The target is the Rho-binding antiterminator from Christiangramia, or possibly one domain of it: MNVQQLFDTLFSLFRNGKKIHIFYVEKRLRFGKYHVLHLDDCELLPDESGRVEIGRGNDVDTILTQANQEYENVKLCQECCESDKPKLKA

The starting binder is an antibody Fv, with VH and VL chains: VH: DVQLVESGGGLVQPGGSRKLSCAASGFTSNRGTTHWVRQAPEMGLEWVAYITLRNGRIYYGDTVKGRFTISRDNPKNTLFLQMTSLRSEDTAMYYCARIEYPDDDPDILKAYWGQGTSVTVSS VL: NIMLTQSPSSLAVSAGERVTMSCKSTQSLSSPYFPNIELAWYQQKPGQSPKLLIYWASNRASGVPDRFTGSGSGTDFTLTINSVQPEDLAVYYCHQSNYGHTFGGGTKLEIK

Predicted structure:
């Protein structure tokens, strides 16, 4: 890792904004109606066999767009994406 | 079989400190949240704080943020509330509550409450 | 902050009567992004800790008699007790956890 790569890494960790997360979609279709999207640190995140990585970032709207390319009717997990955390939507 | 038991309440002077405990037993799910909820005399319920059972995510109510610290000891199945800079308005019955999502049906929610422990902040 | 306003503050009815009580939120608890309206109803009998009756606006918790029904969406929510029993003497609280955690002020139910 050169000096610029180290600086870029440190700058991304020193942030005024949101942390980068890995986003997962549950393979299970709940109530026959929807799949649930989780952050990587979610209390309710299924084990590896029950989930699919869908994207990485800090913008849930972008990730939902990616998820909707593969799944119908994706909802956010209320535990990890609730209003008590930085808002993920306008 | 399941049980939540609070302890550590009592009389304390303003500005003082107190640590509450909530011992959990008989629970089989490790996914969910545990909470402190308080009820002042002749008042309604007020949410105080929670911590998630597995990942340890914490949130505080605005009236206690900066003065109270929630923590846990997972090997002992015990939840704590460290209270500092106590005021008369902190006088309340303090309940421990546990919200679980069963591993085999995450669309069912179960809630359990202890019997409470009383804290009186008096000059 | 979201406030929950419960009405009436108290009421008294005879056993067997139908009771309806209201919980109103200052903001909608409905969202196109989340699957559930996290509006709950708790029963607190004299000298006891709260007990969950209804979660997600309309789901009856395990062991709760079917005379208890929750309904509503958006900002307006209702708890109905279809045929009140003497053991239903309690204060009833609504609670939301969509945006922080808020309890309503409670509705005290007395049996004549």
């Amino acid at each position: 890792m050169n000096v610029q790569q180290l600086f870029d890494t440190l700058f991304s960790l020193f942030r005024n904004g949101k942390k980068i997360h890995i986003f997962y979609v549950e393979k299970r279709l709940r109530f026959g109606k929807y799949h649930v999207l989780h952050l990587d640190d979610c209390e309710l995140l299924p084990d590896e066999s029950g989930r699919v990585e869908i994207g990485r970032g800090n913008d849930v709207d972008t990730i939902l767009t990616q998820a909707n390319q593969e799944y119908e009717n994706v909802k956010l997990c209320q535990e990890c994406c609730e209003s008590d955390k930085p808002k993920l939507k306008a | 079989d399941v049980q939540l038991v609070e302890s550590g309440g009592g009389l304390v002077q303003p500005g003082g400190s107190r640590k509450l405990s909530c011992a959990a037993s008989g629970f089989t799910s490790n996914r969910g949240t545990t909470h402190w909820v308080r009820q002042a005399p002749e008042m309604g319920l007020e949410w105080v704080a929670y911590i998630t059972l597995r990942n340890g995510r914490i949130y505080y109510g605005d009236t206690v943020k900066g003065r109270f610290t929630i923590s846990r000891d997972n090997p002992k199945n015990t939840l704590f509330l460290q209270m500092t800079s106590l005021r008369s308005e902190d006088t309340a019955m303090y309940y421990c509550a546990r919200i679980e999502y069963p591993d085999d049906d995450p669309d069912i929610l179960k809630a359990y409450w202890g019997q409470g422990t009383s804290v009186t902040v008096s000059s | 902050n979201i406030m929950l306003t419960q009405s009436p503050s108290s009421l008294a009815v005879s056993a067997g009567e139908r009771v309806t009580m209201s919980c109103k939120s200052t903001q909608s608890l409905s969202s196109p992004y989340f699957p559930n309206i996290e509006l709950a109803w708790y029963q607190q009998k004299p000298g006891q800790s709260p007990k969950l009756l209804i979660y997600w606006a309309s789901n009856r918790a395990s062991g709760v008699p079917d005379r208890f029904t929750g309904s509503g969406s958006g900002t307006d929510f209702t708890l109905t007790i279809n045929s009140v029993q003497p053991e239903d003497l309690a204060v009833y609280y609504c609670h939301q956890s969509n945006y922080g955690h808020t309890f309503g002020g409670g509705t005290k139910l007395e049996i004549k």

Binder residues carry the label VH or VL, numbered sequentially along each chain, and unlabelled residues are the target's. Every structure and outcome here comes from computer prediction, with nothing measured at the bench.

The site is largely loops. CDR-H2 meets an acidic patch around D41, E43 and E79, while CDR-H3 reaches L44, R28, R30 and F31. CDR-L1 lies along K75 to C81. This starting design is our first incumbent, the best so far, which each variant builds on and is compared with.

## Variant 1: VH 57 and VL 38

We begin with VH R57->K and VL E38->K, and predicted binding is essentially unchanged. VH K57 keeps the salt bridge to D41 but drops arginine's hydrogen bond to the E79 backbone. VL 38 rests against Q78 with either charge. The incumbent stays.

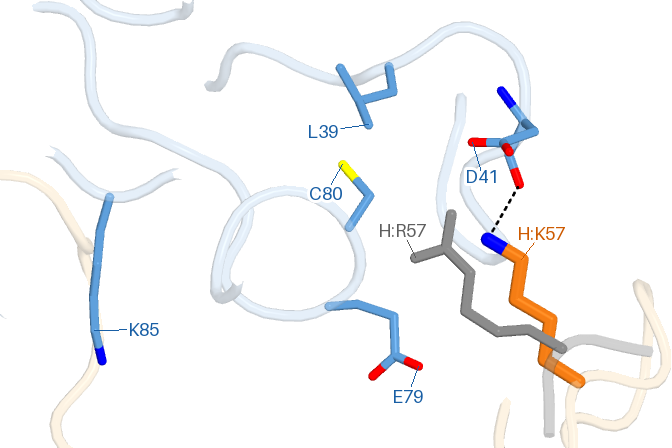
VH R57->K near D41 and E79, with the old side chain gray, the new one orange and target residues blue. Each close-up shows one of several predicted models, with close polar atoms joined by dashes; the description keeps to bonds found in a majority of the models.

## Variant 2: VL 33

VL Y33->M comes out level in the prediction. Methionine loses touch with L64 but preserves the packing and backbone hydrogen bond with L76, suggesting that the ring is dispensable. We keep tyrosine for now.

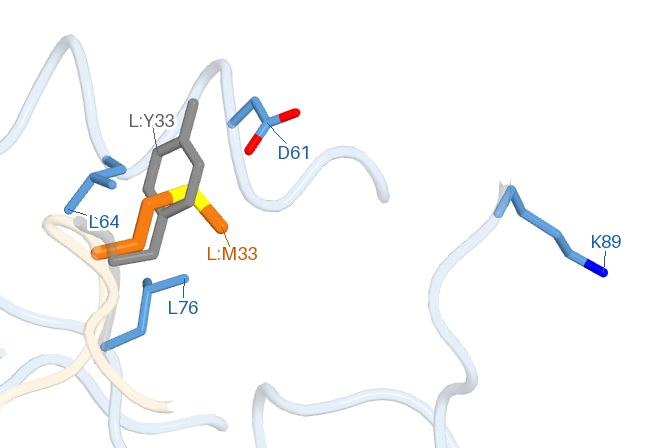
VL Y33->M with D61, L64 and L76.

## Variant 3: VH 53 and 55

With VH L53->Y and VH N55->R together, predicted binding is improved. VH 53, previously just grazing E43, now hydrogen-bonds to it through its backbone. VH 55 trades hydrogen bonds along D41 to E43 for a salt bridge with D41, a natural match for an acidic patch.

The pose also shifts, and VH R31 gains a salt bridge to E26. We cannot divide the credit between the mutations, and both enter the new incumbent.

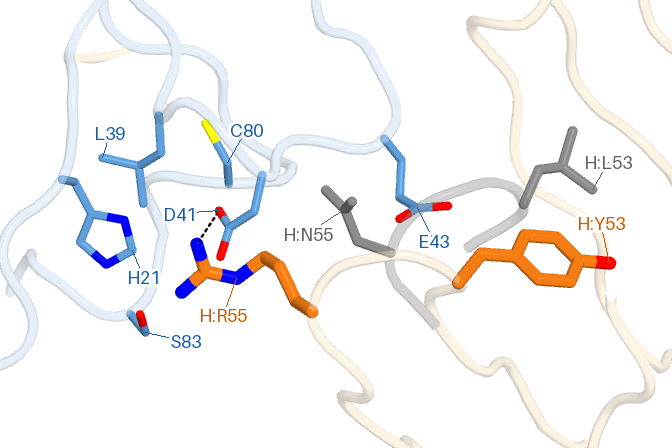
VH L53->Y and N55->R near D41 and E43, with the old binder laid onto the new pose.

## Variant 4: VH 54

VH R54->E falls far behind in the prediction. Arginine lies against D41 and E43 and hydrogen-bonds to the C42 backbone. With glutamate, no reliable pose emerges, plausibly because a negative charge is repelled here. Arginine stays.

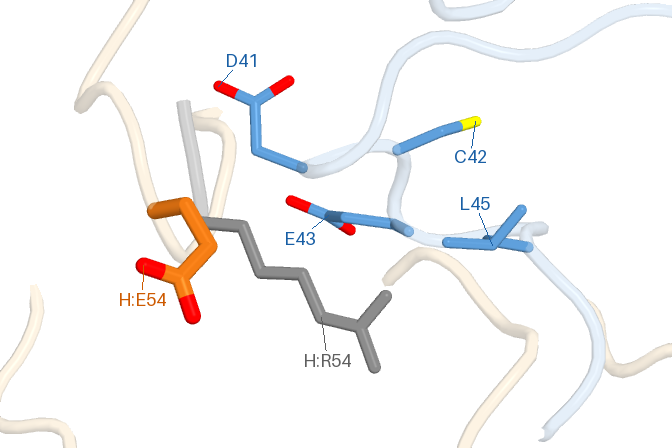
VH R54->E beside D41, C42 and E43.

## Variant 5: VL 33

Next is VL Y33->R, which comes out ahead in the prediction. Like tyrosine and methionine, arginine holds L76 through packing and a backbone hydrogen bond. It also reaches D61 to form a salt bridge, the likely reason it helps where methionine does not. This becomes the incumbent.

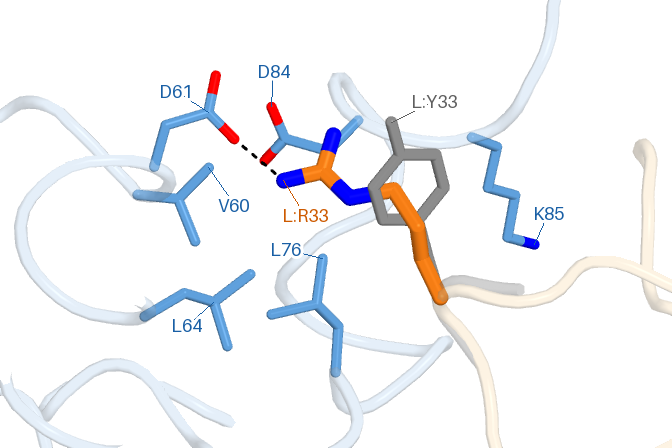
VL Y33->R with D61 and L76.

## Variant 6: VL 34

VL F34->Y leaves predicted binding about where it was. Both rings cover L76, C77 and Q78. Tyrosine adds a hydrogen bond to the C81 backbone but gives up packing on C81, D84 and K85, perhaps an even trade. We retain phenylalanine.

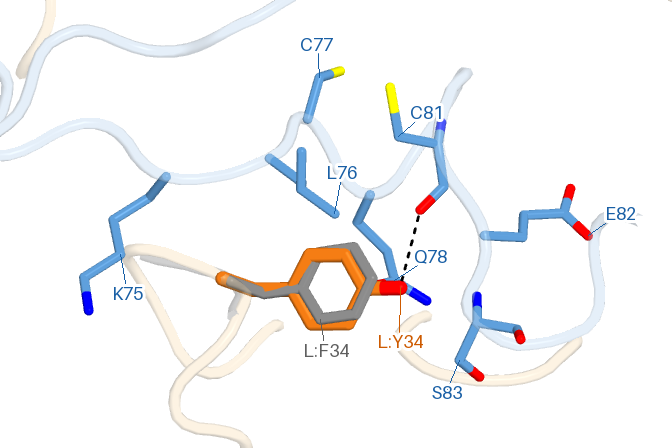
VL F34->Y against L76, C77, Q78 and C81.

## Variant 7: VH 50 and VL 34

Pair VH Y50->Q with VL F34->L, and predicted binding is sharply reduced. In the incumbent, VH Y50 packs against and hydrogen-bonds to E79, while VL F34 spreads over L76 to Q78 and its neighbours. The variant has no dependable pose. Losing either aromatic ring could be responsible, and neither mutation is kept.

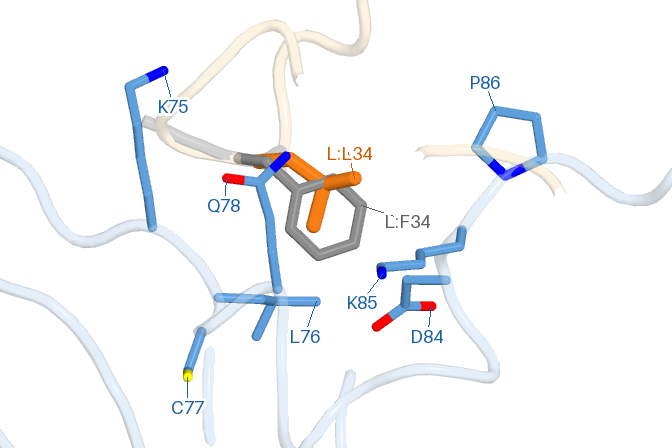
VL F34->L near L76, C77, Q78 and K85.

## Variant 8: VH 31

For VH R31->I, the prediction drops a long way. Arginine, despite sitting near the positive R30, forms a salt bridge with E26, bonds to the L44 backbone and lies along L44 to P46. Isoleucine only packs against E43. The pose shifts and VH R55 loses its bridge to D41, so VH R31 may help position the neighbouring loop. It stays.

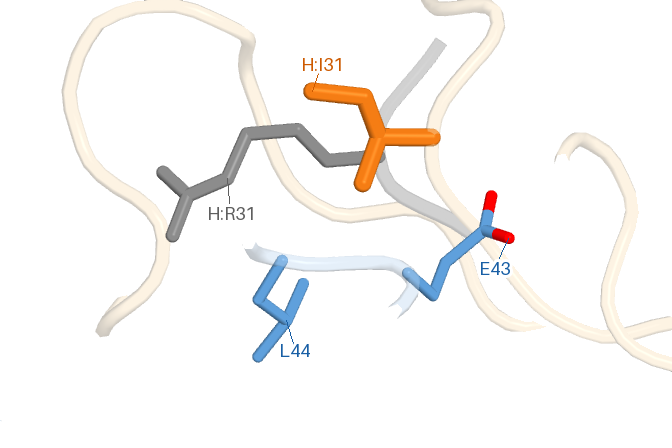
VH R31->I near E43 and L44, with the old binder laid onto the new pose.

## Variant 9: VH 32

VH G32->S also ends up far behind in the prediction. Neither residue makes much contact, so direct interactions explain little. Next door, however, VH R31 loses its bonds to E26 and L44. Glycine may allow a backbone shape or close approach that serine hinders, and we keep it.

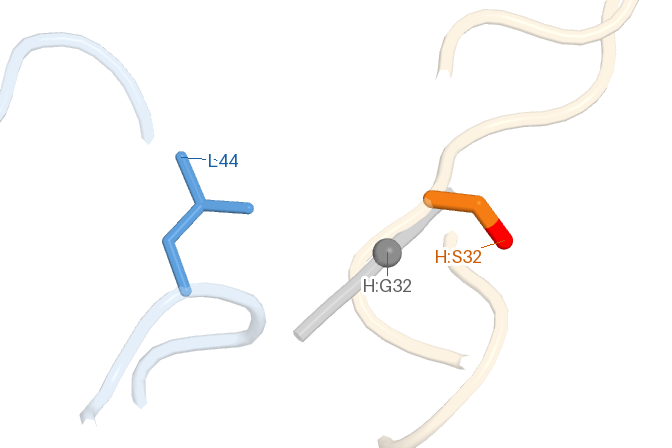
VH G32->S beside L44.

## Variant 10: VH 55

Predicted binding is greatly reduced by VH R55->T. Threonine hydrogen-bonds to E43, somewhat as the original asparagine did, but the D41 salt bridge disappears, as does the one from VH R31 to E26. A long, positive side chain seems to suit this spot better than a short, polar one. The incumbent holds.

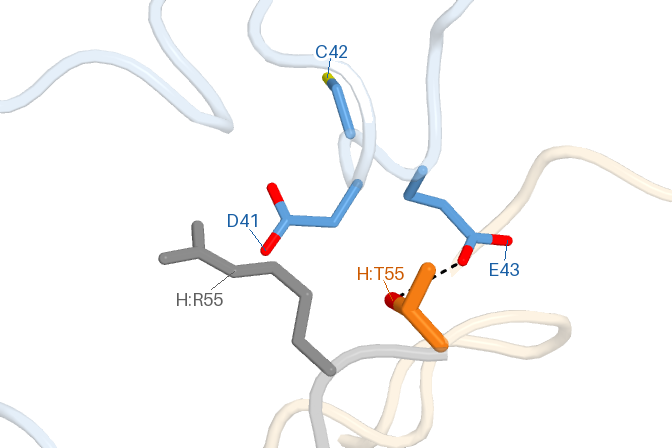
VH R55->T near D41 and E43, with the old binder laid onto the new pose.

## Variant 11: VH 52

VH T52->K moves ahead in the prediction. Threonine simply rests on E43. Lysine keeps that contact, forms salt bridges with E79 and E82, and hydrogen-bonds to the E79 backbone. Its length apparently delivers a positive charge to acids that threonine cannot reach. We carry it forward.

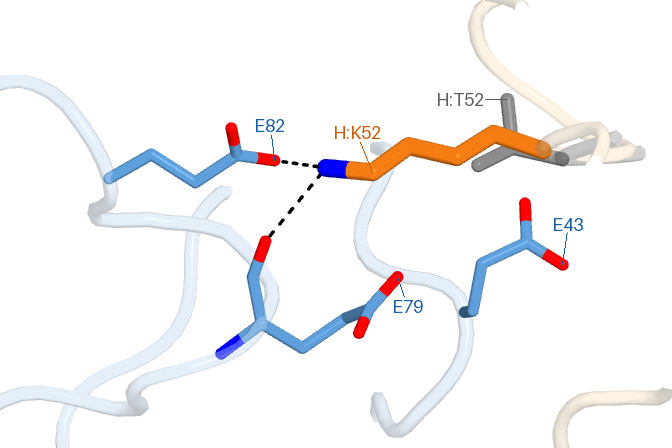
VH T52->K among E43, E79 and E82.

## Variant 12: VH 55 and 106

The combination of VH R55->G and VH P106->L lands far behind in the prediction. Glycine gives up the D41 salt bridge. Proline fits along R28 to R30, with a backbone hydrogen bond to R30, whereas leucine retains only packing on R30. The loss echoes the threonine result at VH 55, but the cost of leucine cannot be separated out. Both are dropped.

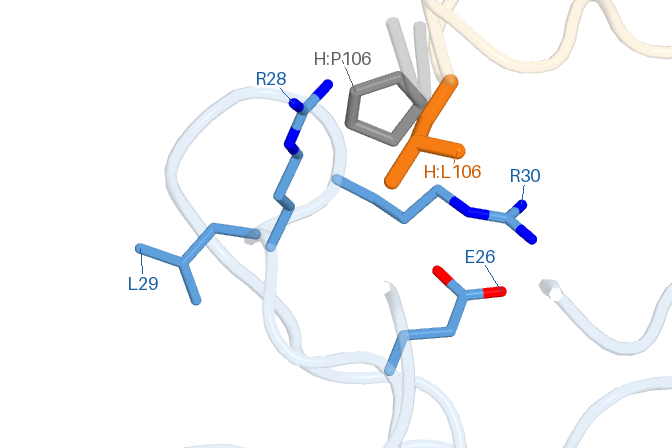
VH P106->L beside R28, L29 and R30.

## Variant 13: VH 52 and VL 35

With VH K52->R and VL P35->V, predicted binding is reduced. Arginine still touches E43 but lacks lysine's bonds to E79 and E82. Valine keeps proline's contacts with R30, Y34 and K75 and adds F31. The missing salt bridges are a plausible cause, though valine may contribute. The incumbent remains.

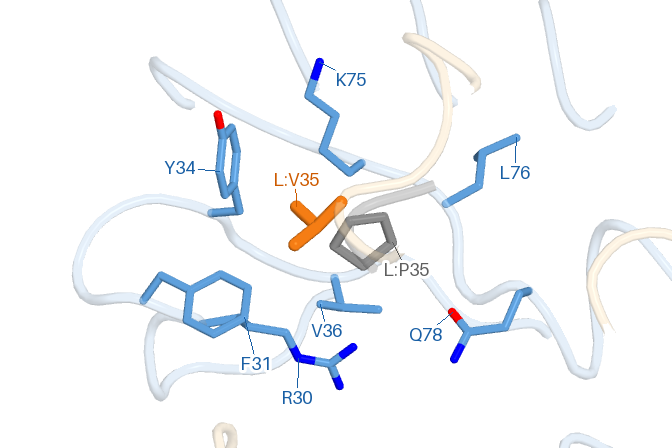
VL P35->V with R30, F31, Y34 and K75.

## Variant 14: VH 50

VH Y50->H trails by a wide margin in the prediction. Histidine makes no consistent contact, so the packing and hydrogen bond with E79 go, and VH R31 loses E26 too. Tyrosine's reach and hydroxyl probably matter, which would also fit the earlier glutamine variant. Tyrosine stays.

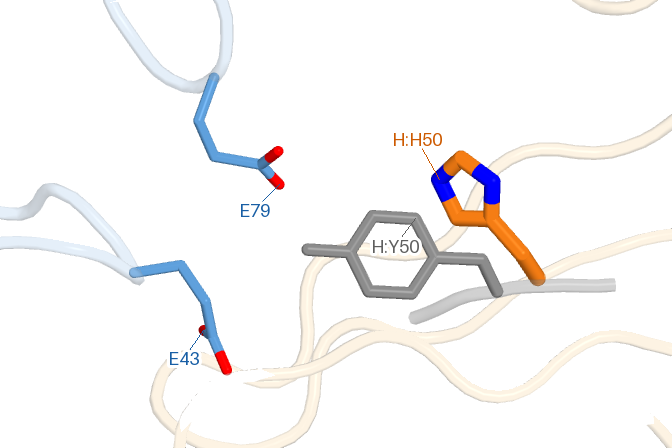
VH Y50->H near E43 and E79.

## Variant 15: VL 31

VL S31->W comes out behind in the prediction. Tryptophan keeps serine's contact with P86 and adds K85, but packing is lost elsewhere, at L29 and L88 and between VL P35 and R30. Its bulk may unsettle the wider fit, so we keep serine.

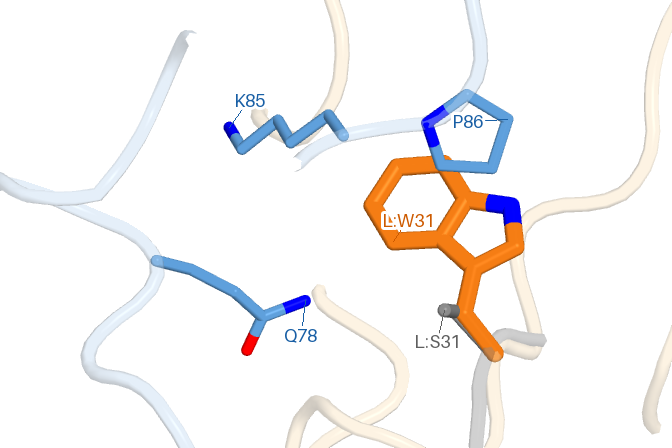
VL S31->W beside K85 and P86.

## What the predictions favor

The best design is variant 11, carrying VH T52->K, L53->Y and N55->R, plus VL Y33->R. It is far ahead of the start in predicted binding, with a moderately confident interface.

Its sequence is: VH: DVQLVESGGGLVQPGGSRKLSCAASGFTSNRGTTHWVRQAPEMGLEWVAYIKYRRGRIYYGDTVKGRFTISRDNPKNTLFLQMTSLRSEDTAMYYCARIEYPDDDPDILKAYWGQGTSVTVSS VL: NIMLTQSPSSLAVSAGERVTMSCKSTQSLSSPRFPNIELAWYQQKPGQSPKLLIYWASNRASGVPDRFTGSGSGTDFTLTINSVQPEDLAVYYCHQSNYGHTFGGGTKLEIK

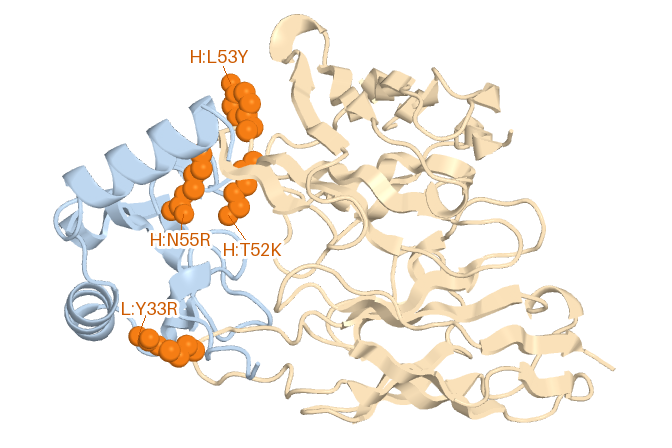
The final complex, with the target pale blue, the binder pale orange and side chains that differ from the start as orange spheres.

The predictions favor long, positive side chains placed against the target's acids: VH R31 at E26, VH K52 at E79 and E82, VH R54 and R55 around D41, and VL R33 at D61. They also favor tyrosine at VH 50 for E79 and glycine at VH 32. An aromatic ring, phenylalanine or tyrosine, suits VL 34 over L76 to Q78. VH Y53, VH P106 and VL P35 belong to the best design, though their individual worth is untested.

They argue against an acid at VH 54, shorter uncharged residues at VH 31, 50 or 55, and added bulk at VH 32 or VL 31. Positive charge appears to help where it actually reaches an acidic partner, so even a swap between lysine and arginine deserves checking.